# Mutations in a minibinder against a Capnocytophaga YD repeat-containing protein

The target was a YD repeat-containing protein from Capnocytophaga.

Target sequence: MKLIYLFLFIGSLAWGQNEKRQQVYQLQGNVKSLTITQSKLEKAAEALLFDPLDDDQFLLFDKKGRITELDTYFRGRQPKTIQKWTYDDKNHVSKEVLELVPEKLTQTTSYTYDDKLKKASATITSTGFPNKKSKMVISLGDNLLPSEILAYNFEGKLEGERVLKHSKNGFLAQSLFYDDKNKLVHSISYEYDDKNRFTKIDNRVNRTYELHFSTKYLYEKGLFPTKYIVTSGKEPSQTFTLKYKLDSKGNWIEKTYFLDGEAAATIEREITYY

Starting binder sequence: MEKENVKRLYFTDENGNTFMVKVYDNGDADVFIKEDGKWKQLDEDDEDNKEEVKEMIEVAMIFLRNSRFI

In silico complex, binder last:
């Protein structure tokens, strides 16, 4: 049950930012591949660092800048998941494949679109349950960006709804997830500056216990944040100072978080270009 | 020795109690309550804590599943 829910939500979420994934990672130039490696230091035990963009991962992009592969890892860079996207001639995601590598379990999501009706649908299958198909019904808003996703299990029962809002420039601004009883379970909001860079992420789980994680990004004259401010629940906020090493194209290849003057984590990126 | 890639998530209840869930890279999780400024682990096998621990782990998993950028 929980594993199937995970697949459905991962698939629908990947849809909204695939064309903007390079901008989300603040990349310049015609990037072909991106490898991210995180080193945590002794100070990390006290740090409230959570940024999925800093996790160990590997990304491939096509020549149009669209993501085609995302790999995630356990510690020691042992493979955890492999996720791949295929696009059709109208620049829509036509297929998404997610592999859970140690489990040898593959989920496939196939999309069909009706641009005139501003609708899409998806069929989800899995190698762990080969005769069972789940479905999504997707409403498209302005610029054919998804605005609502209804997820149904293999028995045809509604399992959840995701409502999406986008900025005027097409970046994801809000995602609201409702369960099968129409209760808000999770929300995430994104704020952007005039250069379409994150300034705030507000992430909440709304159940018996409320989890609230808020991140602010502060910029000076450069392209990348110089401060990262985190609030989690009722814990005191933490302010990190960020320092970077850049490659010849102006992309950062090393980022270090400092808390109270001590290095807490170092993130390295290896970038290849077309 | 994989001690490991831990994520720490902090919760509150209606009474203002603070909890922490440590989520390990392998998907296991431990739950702690803050008492007198110190973290005390809540045992998921303890009948007094069993359902509370289960729910807090579920909240943490919902957060992690839904926090990846789209």
């Amino acid at each position: 049950m929980k594993l199937i829910y995970l697949f459905l939500f991962i698939g629908s979420l990947a849809w909204g930012q695939n064309e903007k994934r390079q901008q989300v990672y603040q990349l310049q130039g015609n990037v072909k591949s991106l490898t991210i490696t995180q080193s945590k230091l002794e100070k990390a035990a006290e740090a409230l660092l959570f940024d999925p963009l800093d996790d160990d991962q590997f990304l491939l992009f096509d020549k149009k800048g669209r993501i085609t592969e995302l790999d995630t890892y356990f510690r020691g860079r042992q493979p955890k998941t492999i996720q791949k996207w295929t696009y059709d001639d109208k620049n829509h995601v036509s297929k998404e494949v997610l592999e859970l590598v140690p489990e040898k379990l593959t989920q496939t999501t196939s999309y069909t679109y009706d641009d005139k009706l501003k609708k899409a649908s998806a069929t989800i299958t899995s190698t762990g349950f080969p005769n069972k198909k789940s479905k999504m019904v997707i409403s498209l808003g302005d610029n054919l960006l998804p605005s609502e996703i209804l997820a149904y299990n293999f028995e045809g029962k509604l399992e959840g709804e995701r409502v999406l809002k986008h900025s005027k420039n097409g970046f994801l601004a809000q995602s609201l997830f409702y369960d099968d009883k129409n209760k808000l379970v999770h929300s995430i909001s994104y704020e952007y500056d005039d250069k379409n860079r994150f300034t705030k992420i507000d992430n909440r789980v709304n159940r018996t216990y409320e989890l609230h994680f808020s991140t602010k990004y502060l910029y000076e004259k450069g392209l990348f944040p110089t401060k990262y401010i985190v609030t989690s629940g009722k814990e005191p906020s933490q302010t990190f100072t960020l320092k970077y090493k850049l490659d010849s194209k102006g992309n950062w290849i090393e980022k270090t978080y400092f808390l109270d003057g001590e290095a807490a984590a170092t993130i390295e990126r290896e970038i290849t270009y077309y | 020795m994989e001690k490991e890639n831990v994520k720490r998530l902090y919760f509150t209840d209606e009474n203002g109690n603070t909890f922490m869930v440590k989520v390990y890279d392998n998907g296991d999780a431990d739950v702690f309550i803050k008492e007198d400024g110190k973290w005390k682990q809540l045992d998921e096998d303890d009948e007094d804590n069993k359902e509370e621990v289960k729910e807090m782990i579920e909240v943490a998993m919902i957060f992690l599943r839904n926090s990846r950028f789209i």

All structures and outcomes described here came from computational predictions, and no affinity was measured.

## L to F at position 9 and F to Y at position 19

The first candidate changed L to F at position 9 and F to Y at position 19, and was predicted to bind better than the starting design. In the binder's first strand, L9 had rested against target L211, whereas F9 also reached F50 and F213. Y19, in the second strand, lay against target Y209 just as F19 had. A larger ring filling a hydrophobic patch was a plausible explanation, although neither mutation was tested alone. Both were carried forward in the new parent.

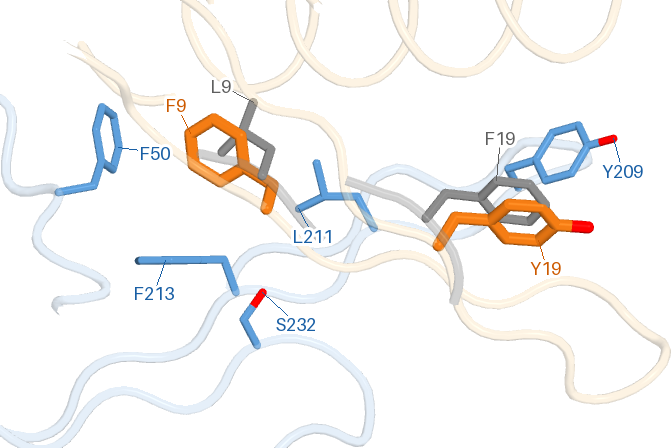
Mutations at positions 9 and 19 near target F50, Y209, L211 and F213, with old side chains gray, new ones orange and target residues blue. In every panel, a dashed line is a polar contact in that particular model; some don't hold up in repeat predictions, and the text doesn't count them.

## G to A at position 16 and L to Y at position 64

With G to A at position 16 and L to Y at position 64, predicted binding was weaker. Binder position 16, in the second strand, only grazed target K234 before and after. In the helix, Y64 kept leucine's contact with target F50 but found no new partner. These contacts did not explain the decline, and the parent was retained.

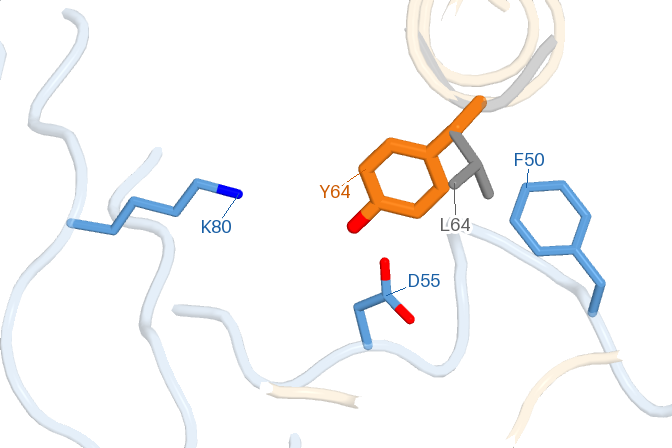
L to Y at position 64, with target F50, D55 and K80.

## Y to F at position 10 and F to A at position 63

Combining Y to F at position 10 with F to A at position 63 was predicted to be damaging. In the first strand, binder F10 preserved tyrosine's packing against target L48, S232 and E235, and its backbone hydrogen bond to S232. The helix lost more: F63 had lain against target F50, N203, V205, L211 and F213, of which alanine reached only F213. Binder K7, L64 and S67 also lost touch with F50. The missing ring was the likelier cause, though the pair could not establish it. Neither mutation was kept.

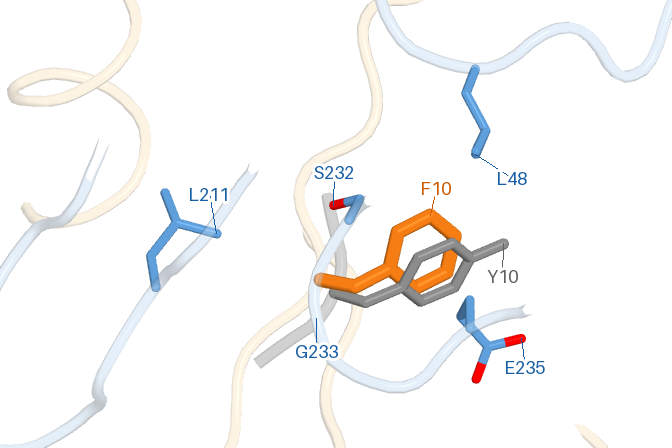
Y to F at position 10, with target L48, S232 and E235.

## Y to F at position 10 and T to I at position 18

A candidate carrying Y to F at position 10 and T to I at position 18 was less likely to bind, by the model. Binder F10 again reproduced the tyrosine's contacts. Position 18, in the second strand, barely reached target K234 and E235 as either residue. Isoleucine may have been poorly suited to that charged neighborhood, but the contacts offered no clear reason, and the parent stood.

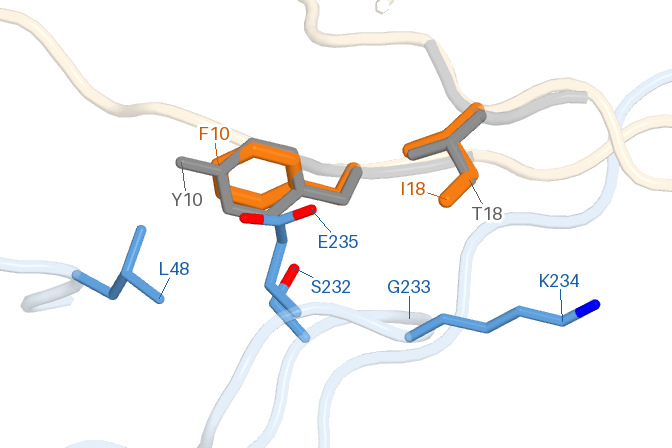
Mutations at positions 10 and 18, with target L48, S232, K234 and E235.

## S to F at position 67

Changing S to F at position 67 made predicted binding far weaker. Serine, in the loop after the binder's helix, had sat against target F50. Phenylalanine extended to P52, I188 and I201 as well, while binder F9 lost its contact with target F213. The bulky ring may therefore have gained its partners by disturbing the fit nearby, a reminder that more contact need not mean better complementarity. Serine was retained.

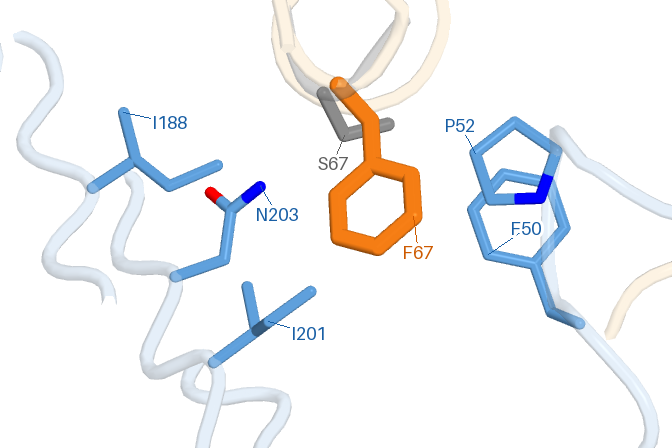
S to F at position 67, with target F50, P52, I188 and I201.

## F to A at position 63

On its own, F to A at position 63 was expected to give a weaker binder. Alanine again touched only target F213, giving up F50, N203, V205 and L211, and the backbone hydrogen bond between binder T12 and target E210 disappeared. New contacts elsewhere, including a salt bridge from binder K7 to target D55, did not compensate. The ring evidently mattered, probably because it filled a largely hydrophobic site that a methyl group could not. The parent kept F63.

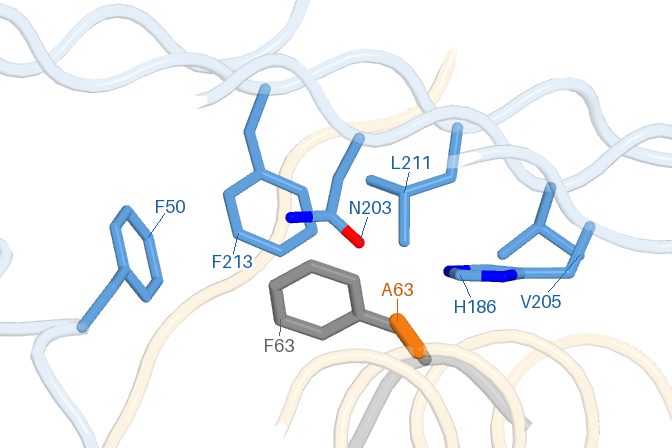
F to A at position 63, with target F50, N203, V205, L211 and F213.

## R to I at position 8 and E to S at position 55

The pair R to I at position 8 and E to S at position 55 was predicted to be tolerated, with essentially no change. In the binder's first strand, R8 had hydrogen-bonded to the backbone of target A45 and leaned on L48, while I8 packed against E46 and L48. In the helix, S55 stayed against target Y209 but lacked glutamate's salt bridge to R207. Either these polar links contributed little or new contacts offset their loss. The parent was unchanged.

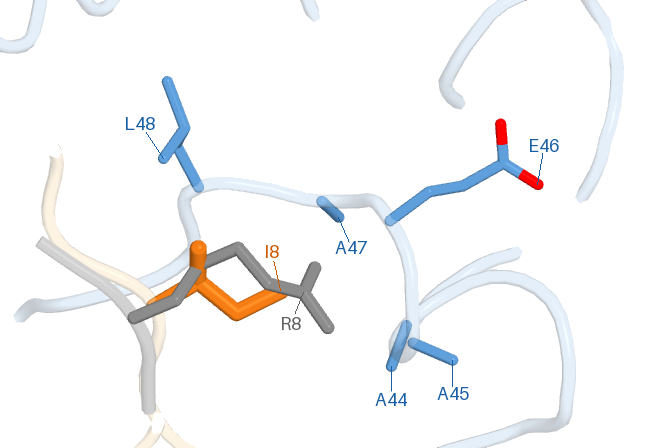
R to I at position 8, with target A45, E46 and L48.

## Y to E at position 10 and G to V at position 16

The candidate with Y to E at position 10 and G to V at position 16 was predicted to bind worse. Binder E10 lost the tyrosine's packing and its backbone hydrogen bond to target S232, merely brushing A47, S232 and E235. V16 made no lasting target contact, and the backbone link from binder T12 to target E210 was lost. Replacing a ring with a negative charge near E235 was a plausible cost, but valine could also have strained a site suited to glycine. Both mutations were dropped.

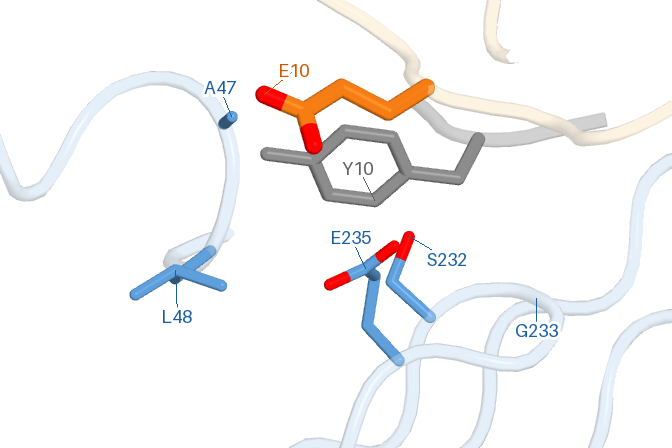
Y to E at position 10, with target A47, L48, S232 and E235.

## I to Y at position 62

I to Y at position 62 was predicted to be advantageous. From the binder's helix, isoleucine had touched target V185 and V205. Tyrosine kept V205, reached L3 and F7 in a target helix, and both packed against and hydrogen-bonded to H186. Its long aromatic side chain and polar tip appeared to suit this mixed surface. Binder R68 also gained a hydrogen bond to the backbone of target P52, while the salt bridge from binder E55 to target R207 was lost. This candidate became the parent.

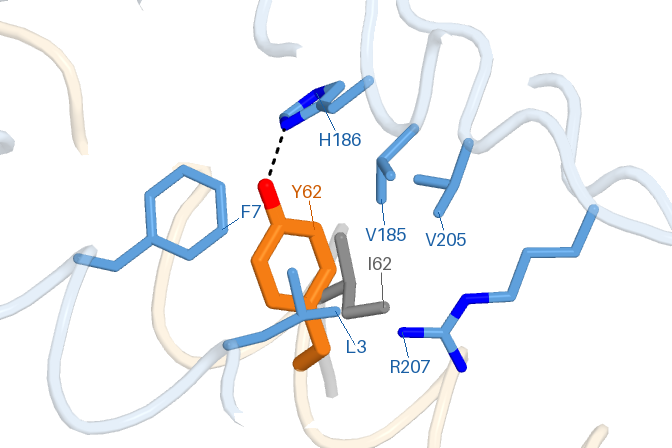
I to Y at position 62, with target L3, F7, V185, H186 and V205.

## E to V at position 55

Predicted binding was about the same after E to V at position 55. In this parent, the binder's glutamate packed against target Y209 without forming a salt bridge, and valine only skimmed N206 and Y209. As with the earlier serine, the result suggested that little depended on this side chain. The mutation was not adopted.

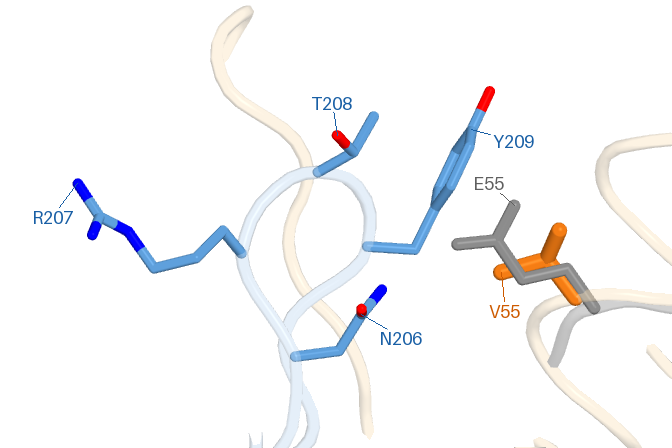
E to V at position 55, with target N206, R207 and Y209.

## Y to I at position 62 and I to L at position 70

Together, Y to I at position 62 and I to L at position 70 were predicted to be severely damaging. Binder I62 settled against target V185, V205 and R207, forfeiting L3, F7 and H186. At the binder's C terminus, I70 had packed against target V24 and L53, with a backbone hydrogen bond to R21, whereas L70 lay against Y190 instead. Salt bridges from binder E55 and E58 to target R207 did not rescue the candidate. Undoing the favorable tyrosine probably explained part of the loss, and the shifted terminus may have added to it. The parent was kept.

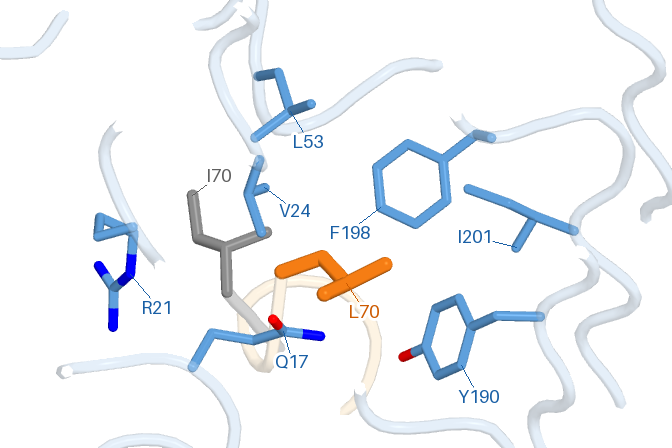
I to L at position 70, with target R21, V24, L53 and Y190.

## Y to F at position 10

Tested alone, Y to F at position 10 was predicted to be neutral. Binder F10 kept its packing against target L48, S232 and E235 and its backbone bond to S232, and added a backbone hydrogen bond with H212. The hydroxyl thus seemed dispensable. This pointed toward the accompanying mutations at positions 63 and 18 in the earlier declines, although those candidates had a different parent. Y10 remained.

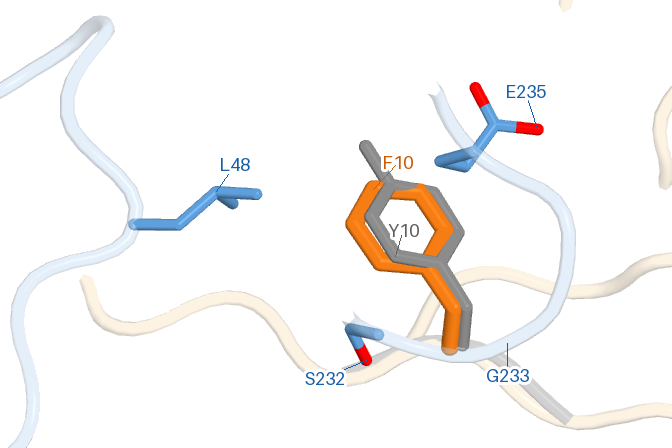
Y to F at position 10, with target L48, S232, G233 and E235.

## N to I at position 5

After N to I at position 5, the binder was about as likely to bind as its parent, by the model. Asparagine, in the binder's N-terminal loop, had barely met target L41 and R75. Isoleucine packed against A45, while binder R68 lost its hydrogen bond to the backbone of target P52. A small hydrophobic contact at this edge apparently brought no net benefit, and it was not carried forward.

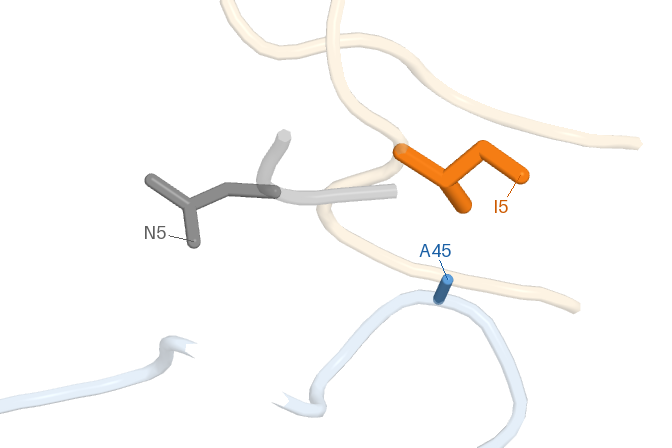
N to I at position 5 beside target A45, with the old binder laid onto the new pose.

## V to A at position 59 and Y to I at position 62

The combination of V to A at position 59 and Y to I at position 62 was expected to be a much weaker binder. Binder V59 had packed against target V205 and L211, but alanine only grazed V205 and R207. I62 touched V185 and R207 in place of the tyrosine's partners. Shrinking side chains on successive helical turns probably loosened the packing around V205, although alanine's share was not isolated. Both mutations were rejected.

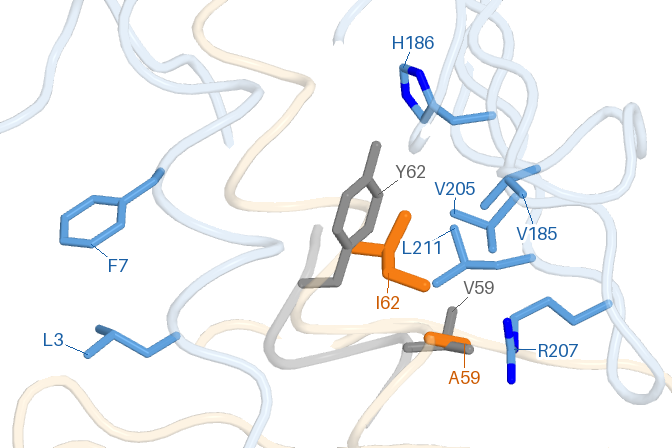
Mutations at positions 59 and 62, with target L3, F7, H186, V205 and L211.

## The resulting design

The best design carried L to F at position 9, F to Y at position 19 and I to Y at position 62. It was predicted to bind far better than the starting design, with a confidently modelled interface.

Final binder sequence: MEKENVKRFYFTDENGNTYMVKVYDNGDADVFIKEDGKWKQLDEDDEDNKEEVKEMIEVAMYFLRNSRFI

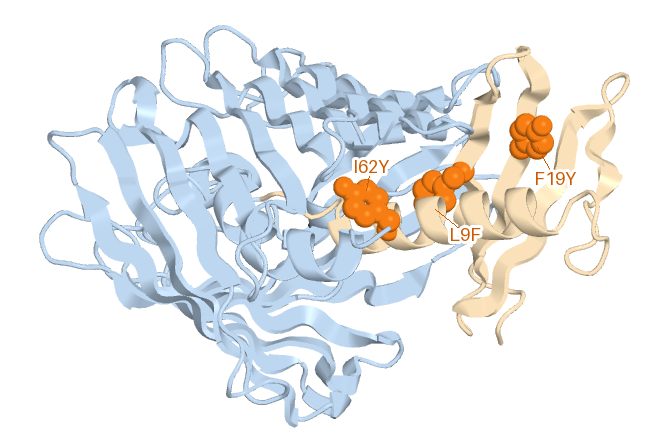
The final complex, with the target pale blue, the binder pale orange and side chains that differ from the start as orange spheres.

## What the predictions favored

The predictions favored aromatic binder residues over the target's hydrophobic patch of F50, V205, L211 and F213. F63 had direct support, while F9 was supported together with Y19, which lay against target Y209. Position 62 favored tyrosine over isoleucine, apparently for its reach to target L3 and F7 and its hydrogen bond to H186. Position 10 accepted either tyrosine or phenylalanine against target L48, S232 and E235. Binder V59 and I70 appeared worth preserving, though each was changed only alongside the loss of Y62.

Binder positions 5, 8 and 55 tolerated the substitutions tried, and salt bridges to target R207 did not track with better predicted binding. The predictions argued against removing the ring at position 63 or placing a bulky one at position 67. Less certainly, because they came in pairs, glutamate at position 10, isoleucine at 18, tyrosine at 64 and replacements for G16 were also disfavored.